# Nanobody substitutions against human ELP6

The target is human Elongator complex protein 6 (ELP6), a subunit of the tRNA-modifying Elongator complex. The site combines a helix, neighboring strands and loops rich in charged residues.

Target sequence: MFVELNNLLNTTPDRAEQGKLTLLCDAKTDGSFLVHHFLSFYLKANCKVCFVALIQSFSHYSIVGQKLGVSLTMARERGQLVFLEGLKSAVDVVFQAQKEPHPLQFLREANAGNLKPLFEFVREALKPVDSGEARWTYPVLLVDDLSVLLSLGMGAVAVLDFIHYCRATVCWELKGNMVVLVHDSGDAEDEENDILLNGLSHQSHLILRAEGLATGFCRDVHGQLRILWRRPSQPAVHRDQSFTYQYKIQDKSVSFFAKGMSPAVL

Starting nanobody (VHH, 124 residues): QVQLVESGGGLVQAGGSLRLSCAASGRTFSRYAMAWFRRAPGKEREFVAAISRSGGTTFYTDSVKGRFTISRDHAKNTVSLQMNSLRPEDTAVYYCAADTSGFYLVEPDEYDYWGQGTRVTVSA

A model of the two together, with the target as the first chain:
Amino acid sequence: MFVELNNLLNTTPDRAEQGKLTLLCDAKTDGSFLVHHFLSFYLKANCKVCFVALIQSFSHYSIVGQKLGVSLTMARERGQLVFLEGLKSAVDVVFQAQKEPHPLQFLREANAGNLKPLFEFVREALKPVDSGEARWTYPVLLVDDLSVLLSLGMGAVAVLDFIHYCRATVCWELKGNMVVLVHDSGDAEDEENDILLNGLSHQSHLILRAEGLATGFCRDVHGQLRILWRRPSQPAVHRDQSFTYQYKIQDKSVSFFAKGMSPAVL
Amino acid sequence: QVQLVESGGGLVQAGGSLRLSCAASGRTFSRYAMAWFRRAPGKEREFVAAISRSGGTTFYTDSVKGRFTISRDHAKNTVSLQMNSLRPEDTAVYYCAADTSGFYLVEPDEYDYWGQGTRVTVSA
């Protein structure tokens, strides 16, 4: 986890709020460092984690996790982490000789648009243990990333329905947390992307938006992070708060600077 | 970066209708989520309605749902607010606003660009 990001969010693994949806998004840059941050954060918080990885491999997250002080292999082995590796299994799911139920069966043409099996997988992965002690602090769902579902032909409404069901189960019923990544195409003609982003923003308690810089001359600054705190249950009464920082990604850390305080490099 | 100019305000009787228009400058119009806010005498600005960059998603404050309709026209660089079944409590100065983040926001200080406002008066 990135300590400077925890400082900006005024949080630590032992005092994180529960029942919250966090939206991660990026525009003209790669915001995936935010996914790695929250994955390591919740593992260090002793949470039960269900991670839906729709593009990247377990090895990819494991390599980065080691740099951030977590062993994904150990977390999975001890039952803390349930990892669904999307596209690694895509050939097997699509060409399975017997069409047995699968969480990713929406990859089959006959099942396009049906995300119920994925929701059932998430619910099963995070359900309380009937006869065990409370071993985990709370359940957490991470999804990297929902834009893949749009690229595979899902409608934004179907993806929003999936998230609504997950939020009702994970956040409301189980008092857990959710973190989802969506790529912002920045294209007004991409209506499904725009509908998805805005639909999720209304459900979110926290939005982290990573953006590429307008100039190409700040080589020591990799992007801008906008942090938006929301009160979705009381939007008309409470003041949303927005903060903006420039950032530089390093091998094991991310540095943040107040706007106008960043290093200027020619 | 963008200039916003509202029009269409005026005096109307309760139960009447009025259509506000907001003209936006430049080709960057398609990059903004757009909103209408209003300020009644002696009150702070309050959110009325918003429309996404694509126009595919719209949002309304509870007191105007079913009466007001926000729309946008990318070819004309305009955002409109159709106000039906007007009530005296709808009396306010109406402002058009643009957001650079692309998200719908309800707080006025989260918006980067504002019009000058157009006055709507609803008589009993």

All structures here are predicted, and every effect comes from comparing computed interfaces, with nothing measured. Each variant is built on and compared with the template, the best design so far. Substitutions are always in the binder, and numbering runs sequentially along each chain instead of following an antibody scheme.

## CDR2 position 57 and the neighboring loops

Variant 1 is T57S/D99S/T100P, spanning CDR2 and CDR3. The starting nanobody has no reliable placement on ELP6, so its residues have no assignable contacts. Predicted binding is as poor as the template's. Removing a charge and stiffening CDR3, alongside a smaller residue 57, leaves the placement unresolved.

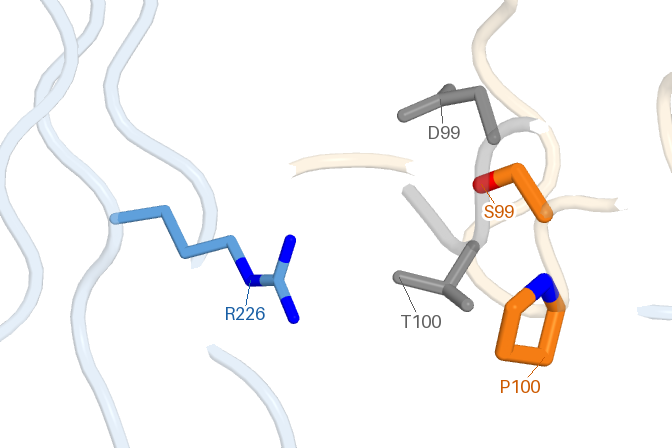
T100P and D99S with target R226, showing old side chains in gray, new ones in orange and target residues in blue. The close-ups each come from a single predicted structure, whose polar contacts are dashed; some don't hold up in repeat predictions, and the text doesn't count them.

Variant 2, R31S/G56D/T57Y, removes a CDR1 positive charge and gives CDR2 an acid and an aromatic ring. Modeling suggests that affinity stays just as poor. The orientation remains too uncertain to interpret.

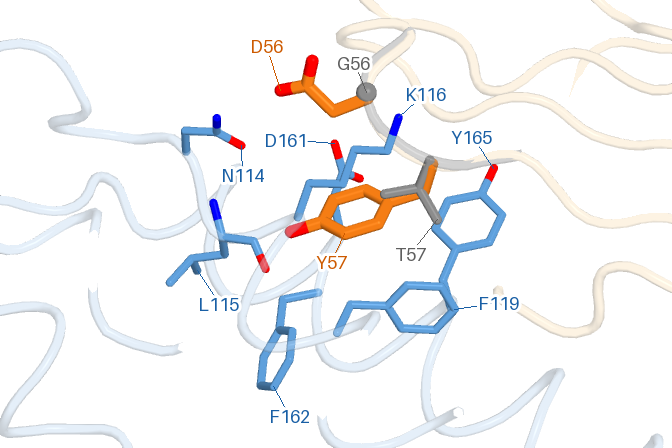
T57Y and G56D, with the old binder overlaid on the new pose and target residues including K116, F119, F162 and Y165.

Variant 3, R31S/T57S/V106Y, shortens two side chains and puts a ring in CDR3. Its computed effect is to leave binding equally poor, again without trustworthy contacts.

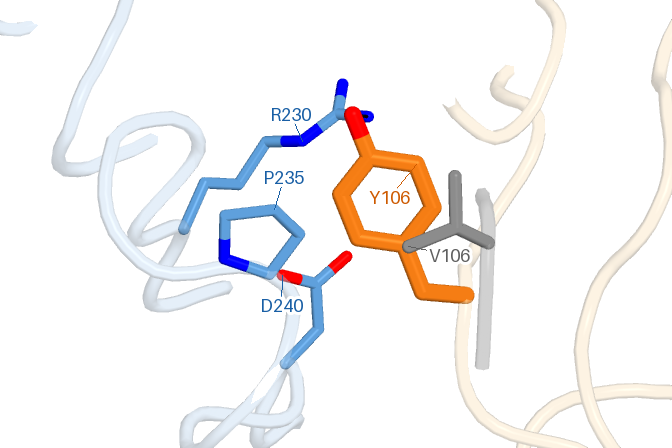
V106Y with target R230, P235 and D240.

Variant 4, R31S/T57W, pairs the CDR1 serine with a bulky indole in CDR2. It appears to have no effect on predicted binding, and the nanobody still lacks a settled position.

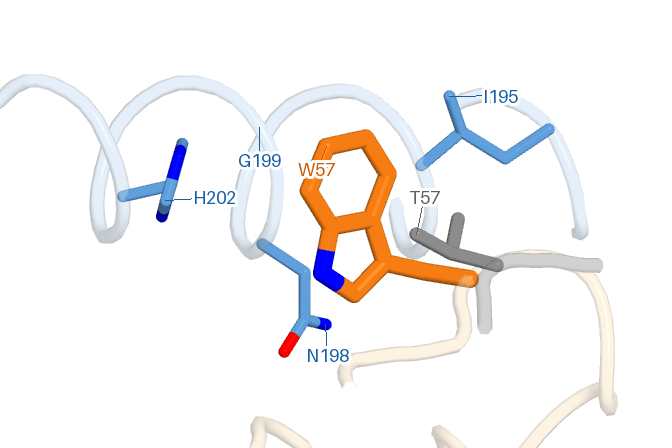
T57W with target I195, N198, G199 and H202.

Variant 5 is T57Y alone. The predicted result is a large gain in binding over the starting design, and it becomes the template. Y57 lies against target N198 and G199. Glycine leaves a shallow hollow on a helix, which a flat ring plausibly covers better than threonine. Variant 2 also contains Y57, so R31S, G56D or both evidently cancel the benefit. Tryptophan, tried only with R31S, cannot be judged separately.

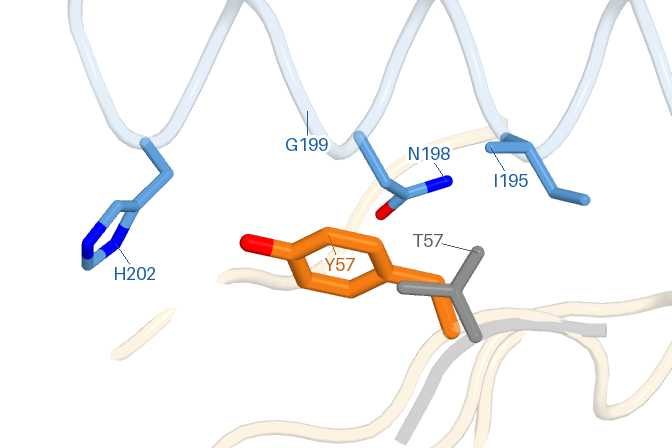
T57Y with target I195, N198, G199 and H202.

Variant 6 is R31S/G56E/V106I. In the template, R31 sits near the similarly charged target K28, G56 grazes target E191, D194 and I195, and V106 brushes target R230 and D240. Modeling suggests a large loss of affinity, and the template stays. The binder no longer docks reliably. Glutamate at 56 may crowd the helix and repel its acids, which would also fit G56D, though both variants share R31S too.

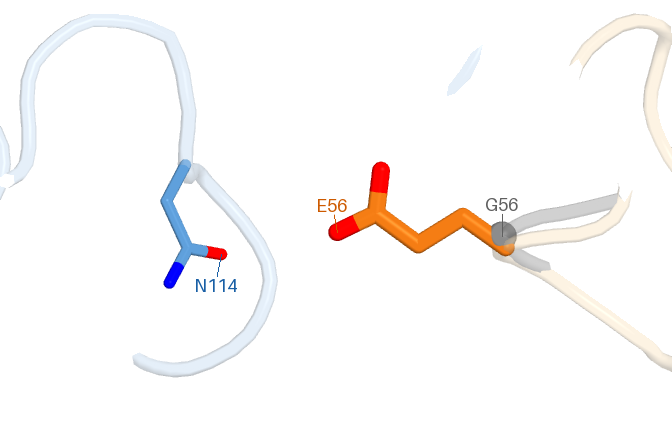
G56E with target N114, the old binder overlaid on the new pose.

## CDR3 and the surrounding contacts

Variant 7 is F103Y/L105M/V106T, all in CDR3. F103 rests on target N198, S201, I207 and R209, where helix meets sheet. L105 skims target R226 and L228, and V106 skims target R230 and D240. The computed effect is stronger binding, and all three substitutions carry forward.

Y103 additionally reaches target L197, M105 remains a light contact, and T106 hydrogen-bonds to target D240. Elsewhere, binder R53 meets target G186 and binder E107 meets target R239. Threonine keeps valine's shape while offering the acid a hydroxyl, a likely contribution that this combination does not isolate.

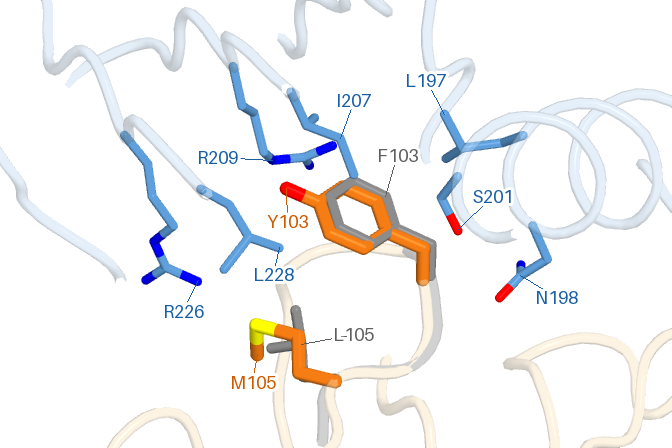
F103Y and L105M with target L197, N198, S201, I207, R209, R226 and L228.

Variant 8 is R31H/S52N/F59T/T106K. R31 has no stable partner, S52 and T106 hydrogen-bond to target D194 and D240 respectively, and F59 leans on target H202. The set appears to impair predicted binding severely and is dropped. No dependable placement remains, perhaps because two short hydroxyl donors and an aromatic contact disappear together.

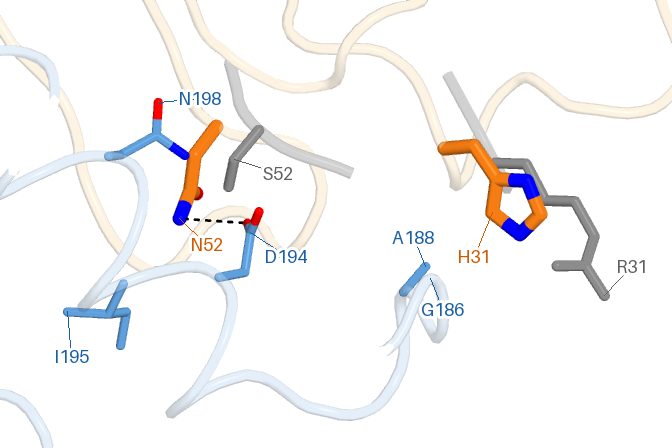
S52N and R31H with target G186, A188, D194, I195 and N198.

Variant 9 is A33V/K65E/Y103W/E107S. A33 in CDR1 and framework K65 make no lasting contact, while Y103 occupies the helix–sheet junction. E107 forms a salt bridge with target R239 and a hydrogen bond to the target D240 backbone. The predicted result is a gain in binding, making this the template.

W103 extends to target C25 and L228, S107 stays against target R239 and D240, and V33 and E65 have no steady partners. Binder E44 now pairs with target R239, the T106 backbone bonds to target D240, and binder E110 bonds to the target S242 backbone. Binder R53 leaves target G186. Either the broader ring or these rearranged polar contacts could explain the gain.

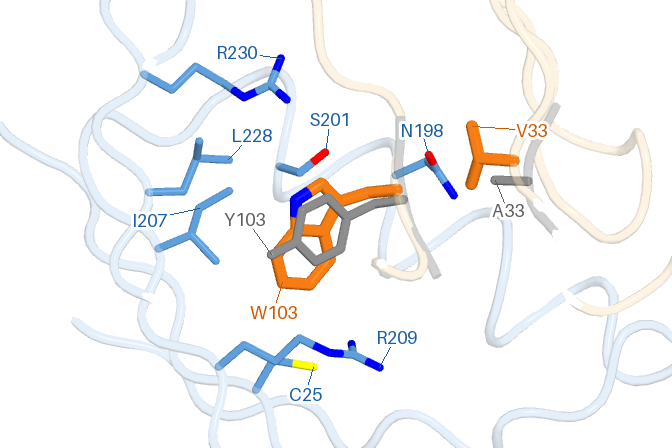
Y103W and A33V with target residues including C25, I207, R209 and L228.

Variant 10 is R31Y/T100Y/W103F. Neither R31 nor T100 engages the target consistently, whereas W103 spans the junction. Modeling suggests that the binder roughly retains its affinity, and the template is unchanged.

F103 gives up target C25, L197 and L228, and binder Y104 loses its packing against target R230. Meanwhile Y31 meets target A188, Y100 grazes target K28 and R209, binder M105 settles on target L228, and binder D109 pairs with target R239. These additions may offset the smaller ring.

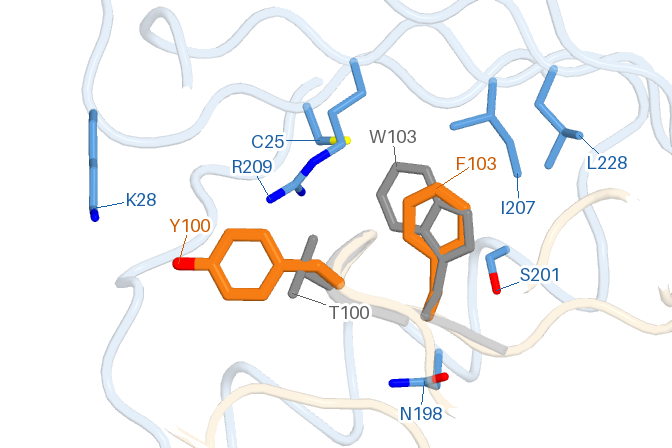
W103F and T100Y with target residues including C25, K28, I207, R209 and L228.

Variant 11 is R27F/S30R/W103Y/D109E. R27 and D109 lack steady partners, S30 in CDR1 just reaches target A188, and W103 fills the junction. The computed effect is to strengthen binding, and this becomes the template.

R30 rests against target A188, E109 forms a salt bridge with target R239, and F27 finds no stable contact. Y103 retains target L197, S201, I207, R209 and L228, with binder M105 also against the last. Glutamate's extra reach may help, but no substitution earns individual credit. Tryptophan is evidently not required at 103.

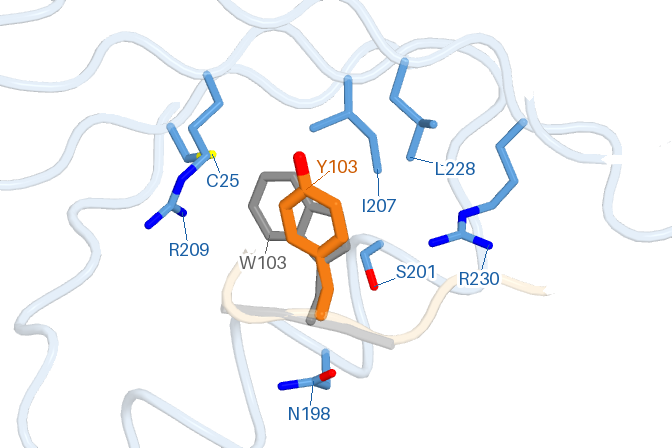
W103Y with target residues including C25, S201, I207, R209 and L228.

## The polar stretch of CDR3 and CDR2 position 59

Variant 12 is E110D. E110 makes a salt bridge with target R226 and hydrogen-bonds to the side chain and backbone of target S242. Shortening it appears to have little effect on predicted binding, so E110 stays. D110 keeps only the bond to the S242 side chain, while binder R30 gains a salt bridge with target E189 that may compensate.

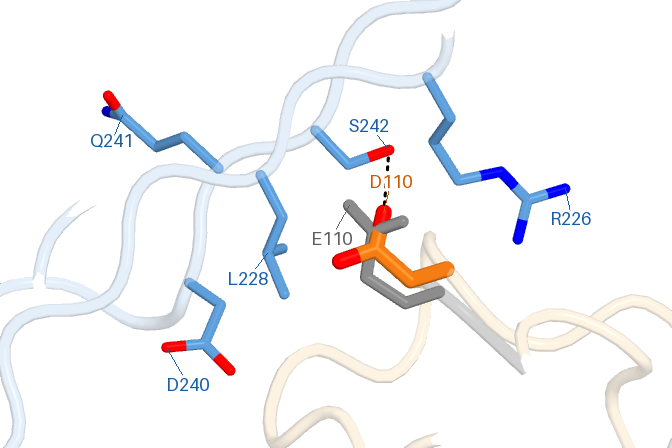
E110D with target R226, L228, D240, Q241 and S242.

Variant 13 is F59H/E109D. F59 lies against target H202, and E109 pairs with target R239. Predicted binding is about level with the template, which is kept. H59 only brushes target H202, and D109 has no consistent partner. The salt bridge from 109 therefore seems dispensable here, weakening it as an explanation for variant 11.

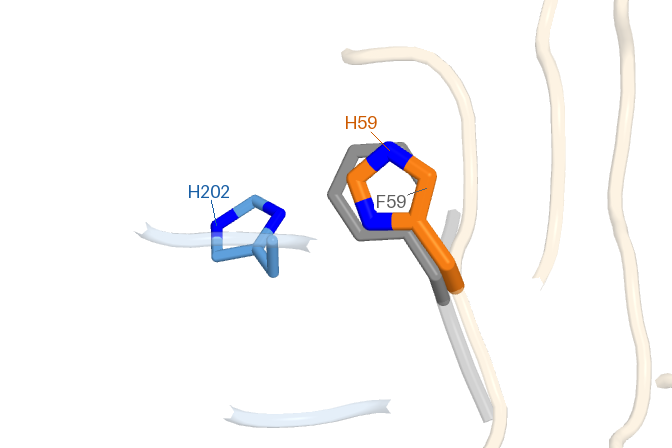
F59H with target H202.

Variant 14 is T106K. T106 bonds to target D240 through both its backbone and its hydroxyl. Modeling suggests that the binder loses affinity, so threonine stays.

K106 keeps only the backbone bond. Binder M105 loses its packing against target L228, and binder P108 and E109 lose their interactions with target R239. New contacts from binder R30 to target E189, and from binder R45 to target A264 and L266, do not make up the difference. Although lysine complements aspartate in charge, it is probably too long for this spot and unsettles the loop.

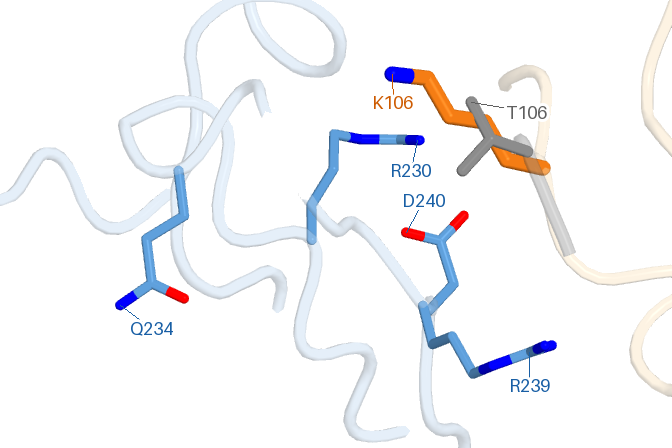
T106K with target R230, Q234, R239 and D240.

Variant 15 is F59H alone, replacing the ring against target H202. Its computed effect is to leave binding about as it is, and F59 stays. The H202 contact lightens, binder S107 gains a hydrogen bond to target R239, and binder M105 eases off target L228. Position 59 seems to tolerate a smaller, more polar ring.

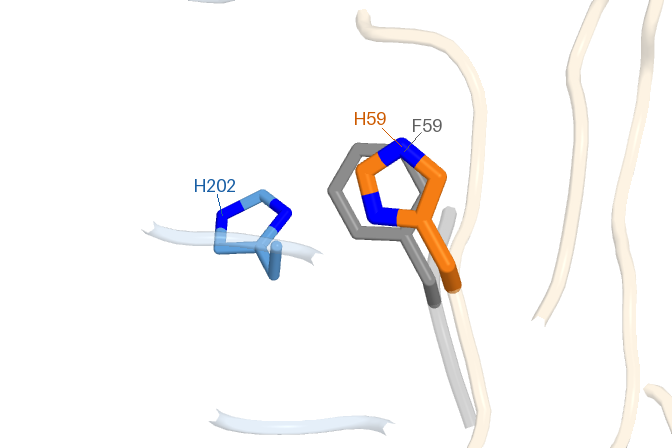
F59H with target H202.

Variant 16 is F59H/T100Y/E109D. F59 contacts target H202, E109 pairs with target R239, and T100 has no regular partner. The combination appears to impair predicted binding and is set aside.

H59 and D109 behave as in variant 13, Y100 grazes target K28, and binder T106 gains a bond to the target H238 backbone. Only T100Y separates this from variant 13, which implicates the tyrosine in this background. Variant 10 carries it without a net loss, however, and the contacts do not explain the cost.

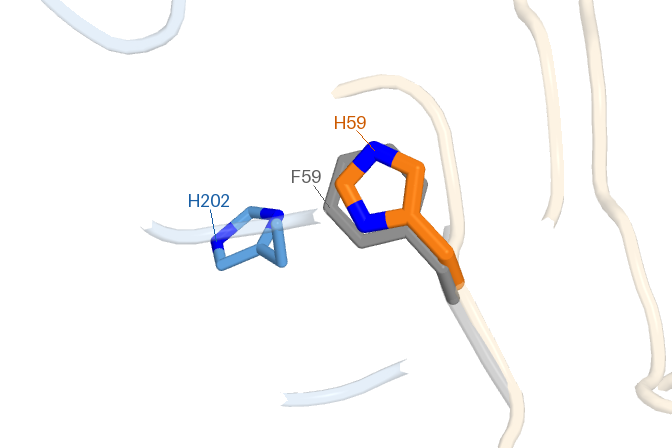
F59H with target H202.

## The whole interface

The best design overall is variant 11, with a confidently modeled interface and far better predicted binding than the start. It carries R27F/S30R/A33V/T57Y/K65E/F103Y/L105M/V106T/E107S/D109E.

Final sequence: QVQLVESGGGLVQAGGSLRLSCAASGFTFRRYVMAWFRRAPGKEREFVAAISRSGGYTFYTDSVEGRFTISRDHAKNTVSLQMNSLRPEDTAVYYCAADTSGYYMTSPEEYDYWGQGTRVTVSA

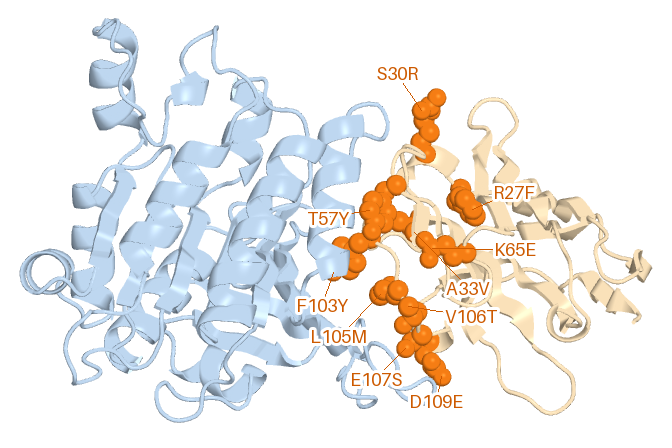
The final complex, with ELP6 in pale blue, the binder in pale orange and side chains that differ from the start as orange spheres.

On the target helix, the predictions favor tyrosine at binder position 57, covering target N198 and G199. This is the clearest single gain. Small hydroxyl residues at 52 and 54 bond to target D194, and binder R53 pairs with target D184 and D194, although none is tested alone. Rings at 59 and 104 meet target H202, with either phenylalanine or histidine serving at 59.

In CDR3, the predictions favor an aromatic residue at 103 between helix and sheet, where tyrosine and tryptophan reach further than phenylalanine. Methionine at 105 covers target R226 and L228, and threonine at 106 supplies a short hydrogen-bond donor for target D240. Acids at 109 and 110 face target R239 and R226, but both tolerate shortening.

The predictions argue against lysine at 106 and, depending on context, tyrosine at 100. Acids at 56, R31S and the combination R31H/S52N/F59T also warrant caution, though they appear only alongside other substitutions.